Side-chain choices for a minibinder against a Bradyrhizobium Hpt domain

The site on this Hpt domain-containing protein from Bradyrhizobium mixes exposed hydrophobic side chains with acidic and hydroxyl-bearing ones. A binder must cover the greasy surface while offering partners to the polar groups it takes out of water. All structures here are predicted, and every binding outcome is computed from their interfaces rather than measured.

Target sequence: MKDVETFDKDVLRQLISELGPEDTAEVLRAFLDDTNRKIAVLDTACPDPVLVRQEAHSIKSSAGTFGFLTLSMLASEVEQYALCMSPEQLKKATLSLRKIIEETVDFARSVLLAANMEIE

Starting 74-residue binder: MKKLTPEDIERILRYLRDSTFGRVIRYFARNGGNGDHLKRIMRRFLKKKFPDYEFEDEDVEEIFDIIIYIVDDD

Predicted complex (target, then binder):
């Protein structure tokens, strides 16, 4: 059974202590916009394994930095195996990555940003 | 208001290296994103943490350009 996004609250809590809630929200929005751009560049009908690996590496790093652990773990797996996947496997992996990104963005916007970065 | 010395810049960079915000900045600087918004946030952050200094635009640019070279495990 695959868990929904596992989120490490400590990272955003630390950012809030460093920047305050408004600036942290702005940094989070920049991350979400950047992540959406990365997945949007990937062709899900015929993905390029080199490009998928490159973008997965970048997403792993940024998602890990913000504590989006499920996204980071999936991106790490995609990065590790992209070059040896069949075209069918790569398409499935890219779609899975896109789905988790959409769920992460939805969570961040509806829960974190809508609540003005109030994290207990 | 004090002018920044090279020693001051080094201290600021060590502080940023150890901060979560500094890790975020390094990600965006390495990936070539639009940094103007992050530079404004960094100025506010630095002014809060180092209130005795005046951060000119050139100082913020220098710190932002250098932070990309701070070693970080990934």
């Amino acid at each position: 059974m695959k868990d929904v996004e596992t989120f490490d609250k400590d990272v955003l809590r630390q950012l809030i202590s460093e920047l305050g809630p408004e600036d942290t929200a702005e940094v989070l929005r920049a991350f979400l916009d950047d992540t959406n751009r990365k997945i949007a560049v990937l062709d899900t009908a015929c993905p390029d394994p080199v490009l998928v690996r490159q973008e997965a590496h970048s997403i792993k790093s940024s998602a890990g930095t913000f504590g989006f652990l499920t996204l980071s773990m999936l991106a790490s797996e995609v990065e590790q195996y992209a070059l040896c996947m069949s075209p069918e496997q790569l398409k499935k992996a890219t779609l899975s990555l896109r789905k988790i990104i959409e769920e992460t963005v939805d969570f961040a916007r509806s829960v974190l940003l809508a609540a003005n970065m109030e994290i207990e | 208001m004090k002018k920044l010395t090279p020693e001051d810049i080094e201290r600021i960079l060590r502080y940023l290296r150890d901060s979560t915000f500094g890790r975020v900045i390094r990600y965006f600087a390495r990936n070539g994103g639009n940094g103007d918004h992050l530079k404004r946030i960094m100025r506010r952050f630095l002014k809060k943490k180092f209130p005795d200094y005046e951060f000119e635009d050139e100082d913020v640019e220098e710190i932002f350009d250098i932070i990309i070279y701070i070693v970080d495990d990934d």

The binder meets the site with helix 2, which includes positions 20 to 31, and helix 3, which includes 37 to 49. Each candidate makes three replacements in the best design so far, so explanations are inferences, and replacements carry forward only where stated.

The first candidate is Thr20→His/Phe21→Trp/Phe45→Arg, at positions that together cover target Gln14, Leu15, Glu18 and Leu19. The prediction is that it greatly weakens binding. No reliable pose emerges, though larger rings and a new charge may fit poorly against the two leucines.

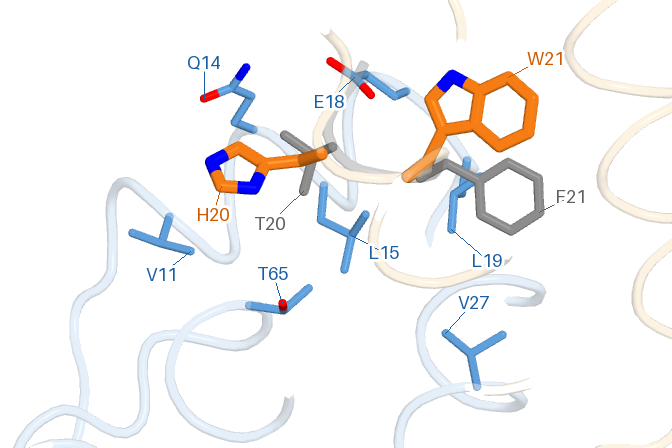
Thr20→His/Phe21→Trp near target Leu15, Glu18 and Leu19, with old side chains gray, new ones orange and target residues blue. In every panel, a dashed line is a polar contact in that particular model; the text counts only contacts that most of the models share.

Tyr27→Phe/Asn31→Phe/Arg44→Leu changes residues that hydrogen-bond to target Asp34 and Ser58 and form a salt bridge with target Asp23. In the model, this binder underperforms the starting design. The new rings rest on target Ser58, Ser61 and Thr65, while Leu44 hardly reaches Asp23. Nonpolar contact probably cannot repay the lost polar bonds.

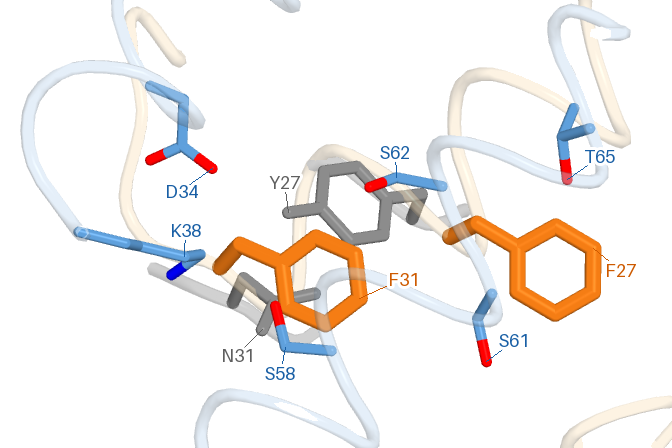
Asn31→Phe/Tyr27→Phe beside target Asp34, Ser58, Ser61 and Thr65.

Phe21→Leu/Tyr27→Trp/Phe28→Leu alters the helix 2 aromatics lying against target Leu19, Ser62, Ala30 and Phe31. The binder is now expected to bind less readily. Its placement is uncertain, so contacts cannot explain the result.

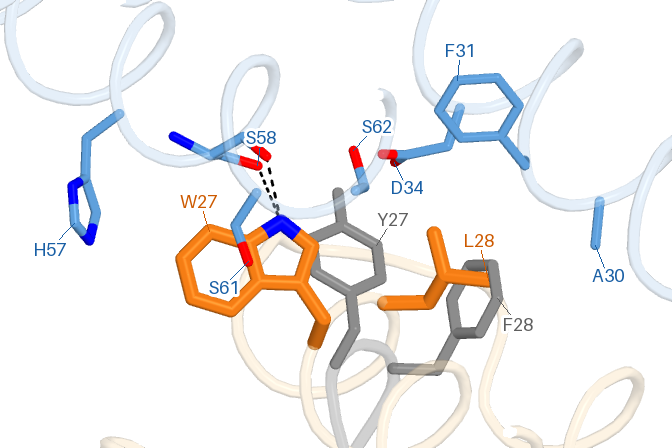
Tyr27→Trp/Phe28→Leu near target Ala30, Phe31, Asp34 and Ser62.

In Arg23→Lys/Phe28→Ile/Ile41→Leu, the arginine grazes target Thr65, the phenylalanine covers target Ala30 and Phe31, and the isoleucine meets target Leu19, Asp23 and Glu26. The replacements are predicted to weaken binding. Ile28 makes only faint contact, and Leu41 shifts to target Glu26 and Val27. Thinner packing may outweigh a new salt bridge from binder Lys48 to target Asp23.

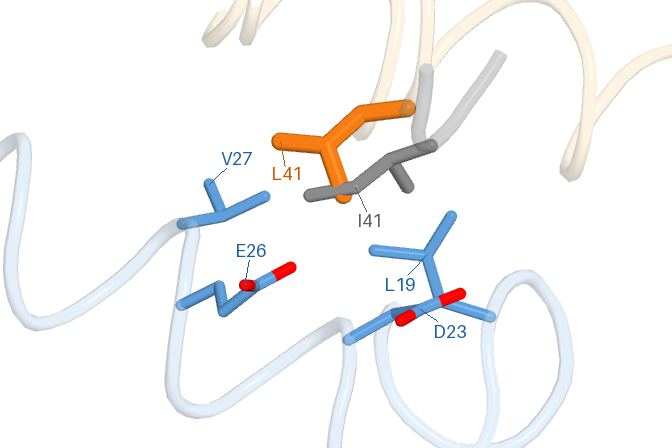
Ile41→Leu among target Leu19, Asp23, Glu26 and Val27.

Phe21→Met/Arg44→Lys/Phe45→Tyr changes both rings on target Leu19 and the partner of target Asp23. The binder bearing it falls far below the starting design in predicted binding. The replacements look conservative, and without a dependable pose the cause stays open.

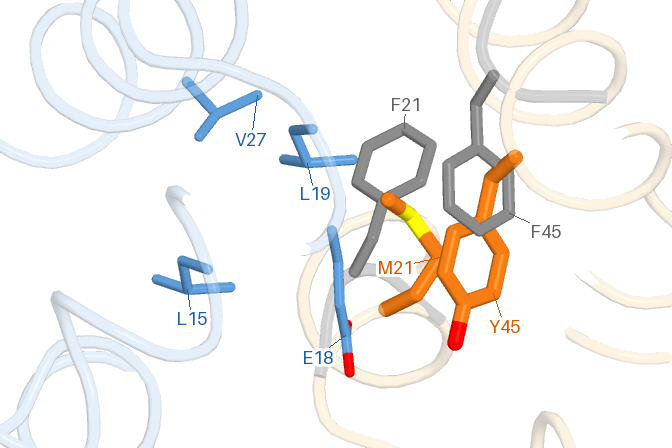
Phe21→Met/Phe45→Tyr near target Leu15, Glu18 and Leu19.

Ser19→Phe/Thr20→Ile/Val24→Asn involves a loop serine brushing target Glu18 and two helix 2 residues covering target Gln14, Leu15 and Phe66. This binder is expected to engage less readily. Its pose is unresolved, but an amide would plausibly be costly to bury in valine's hydrophobic spot.

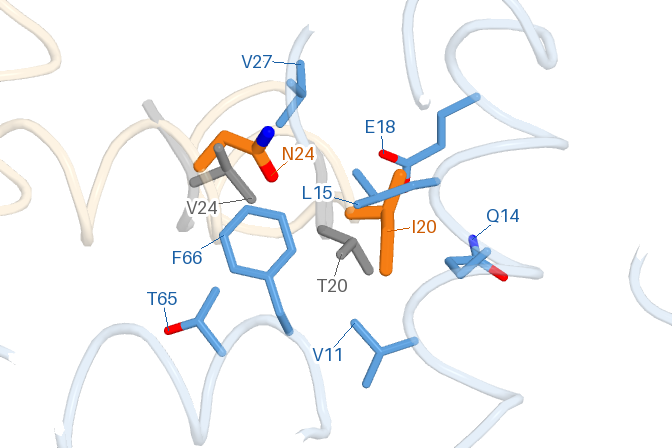
Thr20→Ile/Val24→Asn, laid onto the earlier design's pose, near target Gln14, Leu15 and Phe66.

Val24→Tyr/Leu38→Val/Ile41→Trp replaces that same valine, a leucine just reaching target Val27, and the isoleucine on target Leu19, Asp23 and Glu26. The calculation suggests weaker binding. Both new rings find packing and hydrogen bonds, but binder Phe28 leaves target Phe31, and binder His37 loses its bond to target Glu26. The added bulk seems to displace its neighbors.

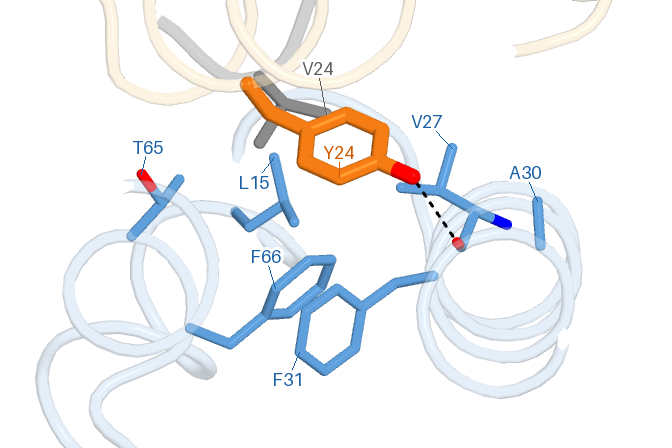
Val24→Tyr among target Val27, Phe31, Thr65 and Phe66.

Phe28→Glu/His37→Met/Phe45→Tyr changes the ring on target Ala30 and Phe31, the histidine bonded to target Glu26, and the ring on target Glu18 and Leu19. The modelled binder outperforms the starting design, and all three replacements carry forward. Glu28 lies against target Phe31 and Phe66, Met37 meets target Glu26 and Val27, and Tyr45 keeps the old packing. New bonds from binder Arg40 to target Glu26 and binder Asn34 to target Asp34 may help offset the like charge that Glu28 brings near Asp34.

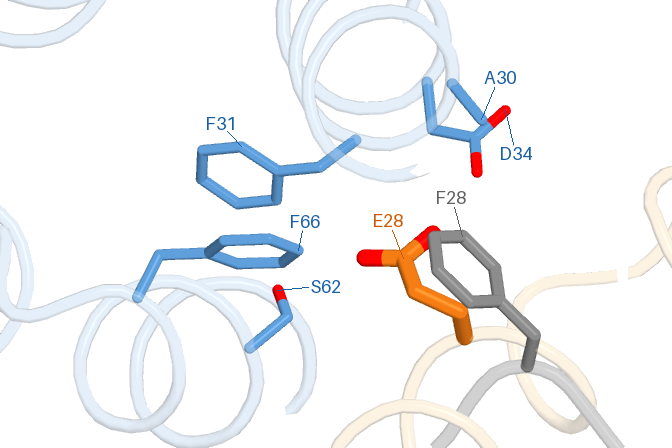
Phe28→Glu beside target Phe31, Asp34 and Phe66.

Arg23→Tyr/Tyr27→Leu/Leu38→Val alters residues that now touch target Thr65, Ser61, Ser62 and, faintly, Val27. The binder is predicted to bind much less readily. Tyr23 bonds to target Ser61 and Leu27 keeps Ser62, but the binder backbone at 20 and 21 releases target Glu18, and binder Val24 leaves target Leu15. Loosening the start of helix 2 probably costs more than new helix 3 bonds return.

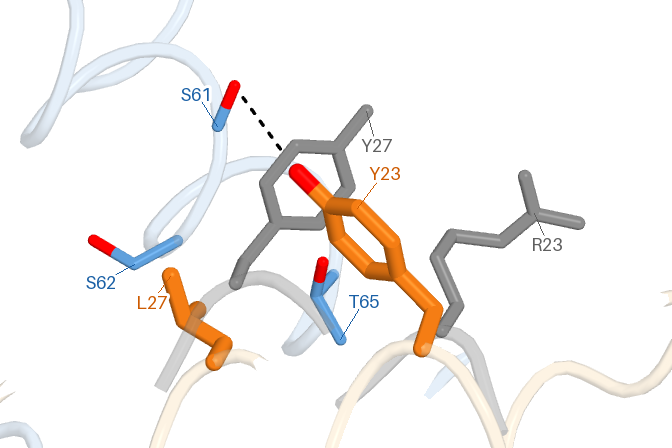
Tyr27→Leu/Arg23→Tyr near target Ser61, Ser62 and Thr65.

Val24→Ala/Gly32→Ser/Leu38→Arg changes the valine nestled among target Leu15, Val27, Thr65 and Phe66, plus residues skimming target Asp34 and Val27. The expectation is much weaker binding. Ala24 reaches only Leu15. Salt bridges from binder Arg38 to target Asp34 and binder Glu28 to target Lys38 apparently cannot compensate for an underfilled hydrophobic center.

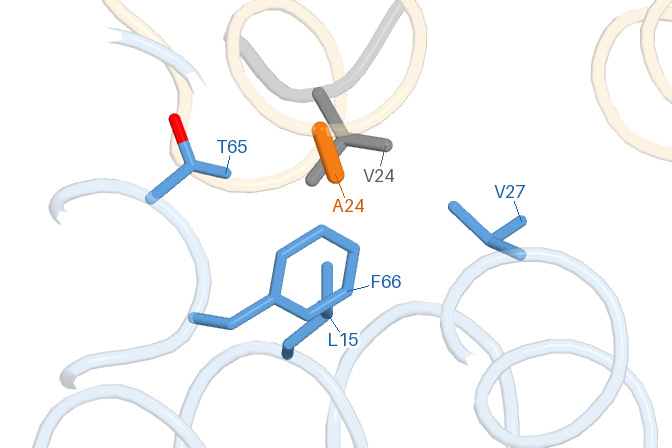
Val24→Ala among target Leu15, Val27, Thr65 and Phe66.

In Thr20→Gln/Lys48→Arg/Lys49→Asn, the threonine touches target Leu15 and bonds through its backbone to target Glu18, while neither lysine has a lasting contact. This binder is computed to outperform the best design so far, and its replacements are kept. Gln20 retains those contacts, touches target Val11 and hydrogen-bonds to the backbone of target Thr65. Arg48 bonds to the backbone of target Leu19, and Asn49 stays free. Long donors reaching target backbone may secure both helices.

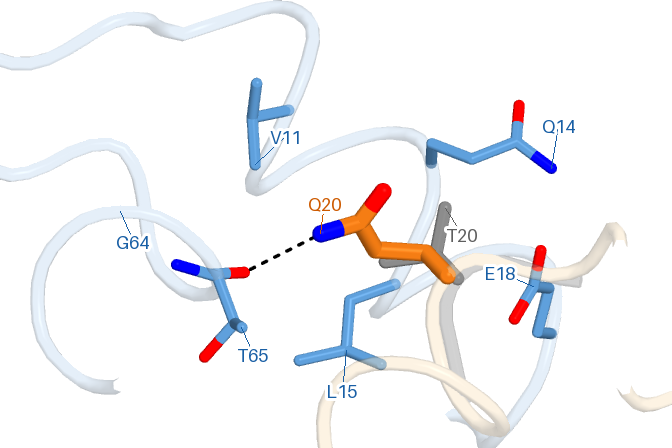
Thr20→Gln near target Val11, Leu15, Glu18 and Thr65.

Gln20→Phe/Glu28→Asp/Arg44→Tyr replaces that glutamine, the glutamate on target Phe31 and the arginine paired with target Asp23. The modelled binder now binds far less readily. Its pose shifts, with Phe20 on target Gln14 and Glu18, Asp28 bonded to target Ser61 and Tyr44 to target Glu26. Binder Phe21 and Val24 lose their hold on target Leu19, Leu15 and Phe66, a likely source of the decline.

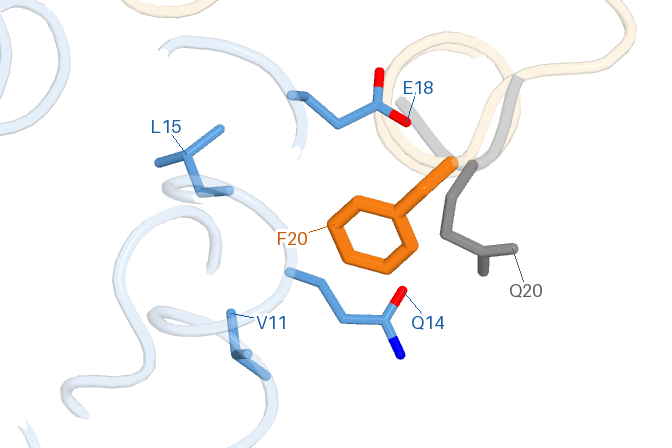
Gln20→Phe near target Gln14, Leu15 and Glu18, with the old binder laid onto the new pose.

Phe21→Ala/Lys47→Glu/Tyr69→Glu changes the ring on target Leu19 and two residues without steady contacts, in helices 3 and 4. The prediction is stronger binding, and all three carry forward. Ala21 keeps the backbone bond to target Glu18 and sits against Glu18 and Leu19, while binder Val24 gains target Val27 and Thr65. Some hydrogen bonds go elsewhere, but a small residue may seat helix 2 better. The distant replacements could also contribute.

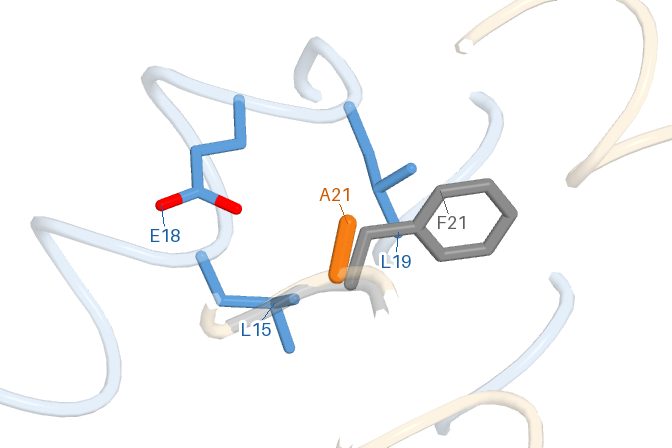
Phe21→Ala beside target Leu15, Glu18 and Leu19.

Val24→Ile/Met37→Phe/Arg40→Ser alters the valine in the hydrophobic center and two partners of target Glu26. The resulting binder is predicted to underperform the best design so far. Ile24 trades target Leu15 and Val27 for Ser62, Phe37 covers target Glu26 and Val27, and Ser40 finds no partner. The shifted packing and missing salt bridge may both matter.

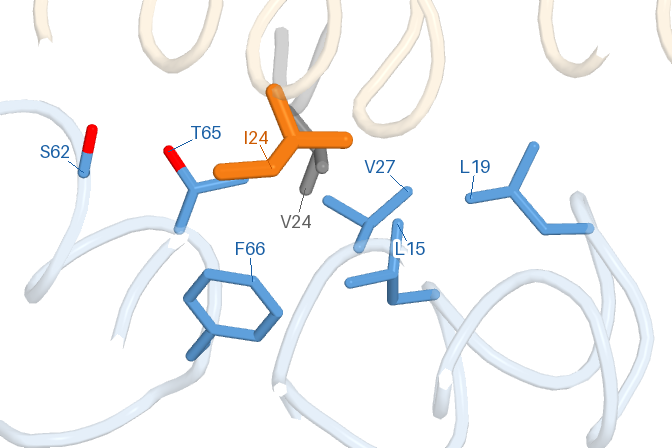
Val24→Ile among target Leu15, Val27, Ser62 and Phe66.

Gln20→Asn/Met37→Asn/Ile41→Tyr changes the donor to target Thr65 and two residues covering target Leu19, Asp23 and Glu26. The binder is now expected to bind less readily. Asn20 touches target Gln14 and Leu15 but seems too short for Thr65, and Asn37 disengages. Tyr41 bonds to Glu26 yet gives up Leu19, probably a poor exchange.

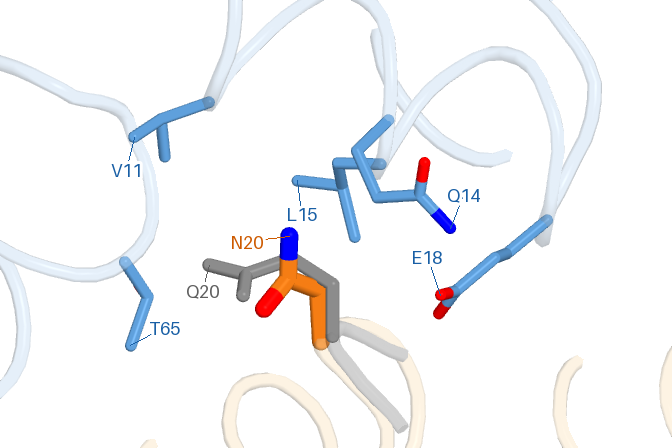
Gln20→Asn near target Gln14, Leu15 and Thr65.

Val24→Ile/Glu28→Asp/Leu38→Phe involves three residues around target Val27, with the glutamate also touching target Phe31 and bonding to target Ser62. The model points to much weaker binding. Ile24 keeps valine's partners, and Phe38 meets target Val27 and Ala30. Asp28 holds Ser62 but loses its packing while remaining near target Asp34, perhaps leaving that repulsion uncompensated.

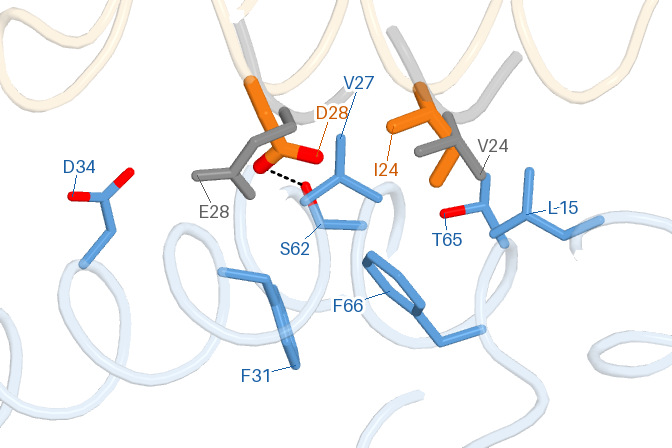
Val24→Ile/Glu28→Asp near target Val27, Phe31, Asp34 and Ser62.

Glu28→Asp/Leu38→Phe/Ile41→Leu repeats two of those replacements and changes the isoleucine on target Leu19, Asp23 and Glu26. In predicted binding, this candidate trails the best design so far by a wide margin. Asp28 bonds to target Ser62 and Thr65, and Phe38 and Leu41 touch target Val27, but binder Val24 loses target Thr65 and Phe66. The shorter acid may satisfy itself at the expense of central packing.

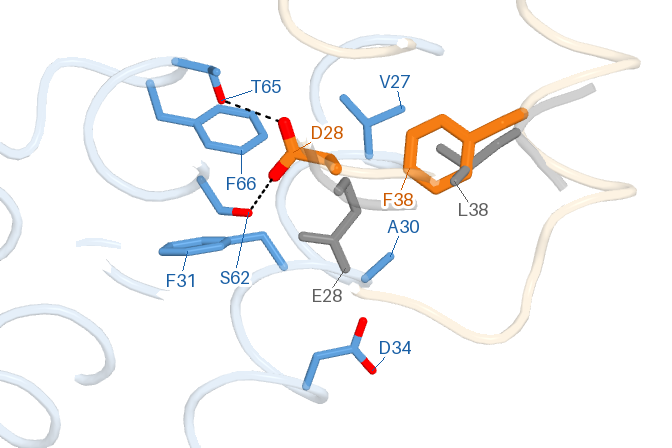
Glu28→Asp/Leu38→Phe near target Val27, Ser62, Thr65 and Phe66.

In Gly33→Tyr/Ile41→Leu/Arg48→Glu, the loop glycine's backbone bonds to target Asp34, the isoleucine sits as before, and the arginine now bonds to the backbone of target Glu18. The binder is computed to bind less readily. Tyr33 merely leans on Asp34, Leu41 loses target Glu26, and Glu48 has no stable partner. A carboxylate cannot donate arginine's hydrogen bond and probably suits this acidic edge poorly.

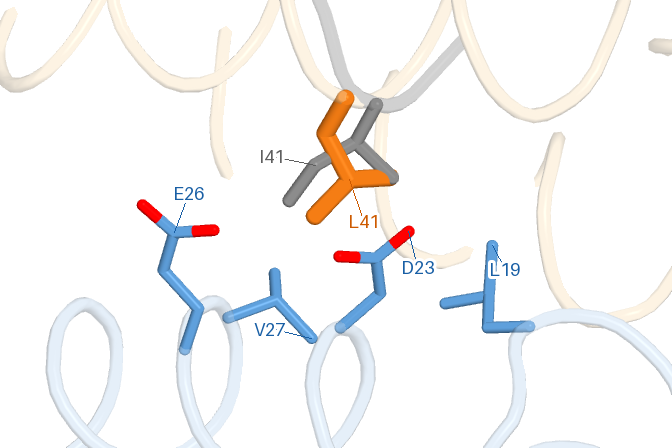
Ile41→Leu beside target Leu19, Asp23, Glu26 and Val27.

Glu28→Lys/Arg30→Lys/Arg44→Lys changes the acid near target Asp34, an arginine grazing target Ser58, and the arginine now bridging target Asp23 and Glu26. The replacements are predicted to weaken binding. Lys28 pairs with Asp34 but gives up target Val27, Phe31 and Ser62, while Lys44 holds only Asp23. Relieving the charge conflict apparently does not cover these losses.

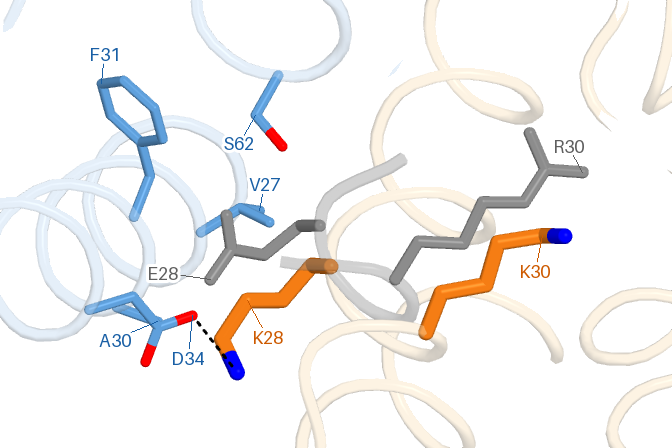
Glu28→Lys/Arg30→Lys near target Ala30, Phe31, Asp34 and Ser62.

The best design overall carries Thr20→Gln/Phe21→Ala/Phe28→Glu/His37→Met/Phe45→Tyr/Lys47→Glu/Lys48→Arg/Lys49→Asn/Tyr69→Glu. Its interface is confidently modelled, and its predicted binding is far better than that of the starting design.

Final sequence: MKKLTPEDIERILRYLRDSQAGRVIRYEARNGGNGDMLKRIMRRYLERNFPDYEFEDEDVEEIFDIIIEIVDDD

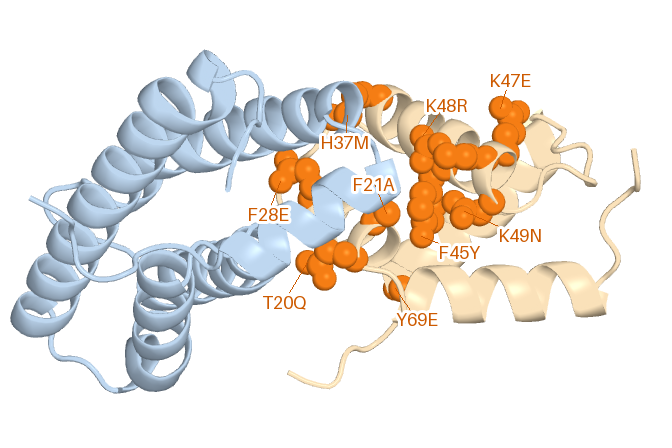
The final complex, with the target pale blue, the binder pale orange and side chains that differ from the start as orange spheres.

The predictions favor a closely seated helix 2, with binder Val24 fitted among target Leu15, Val27, Thr65 and Phe66. At binder position 20 they favor glutamine, long enough to reach the backbone of target Thr65, and at 21 a small alanine, with both backbones bonded to target Glu18. Binder Tyr27 covers the target's hydroxyl patch of Ser61, Ser62 and Thr65. Binder Glu28 combines packing with a bond to Ser62 despite the nearby acid, while binder Asn31 and Gly33 bond to target Thr35 and Asp34.

On helix 3, they favor Met37, Ile41 and Tyr45 lying across target Glu18, Leu19, Asp23 and Glu26. Arginines flank them, with those at 40 and 44 pairing with the target's acids and that at 48 bonding to its backbone. Candidates fare worse in prediction when they resize Val24, shorten Glu28 to aspartate, put a ring at 20, replace Tyr27, Leu38 or Ile41, or give up those arginines, though none of these changes is tested alone. Across the site, the predictions tend to favor new polar bonds only when the central packing and the backbone bonds to target Glu18 survive.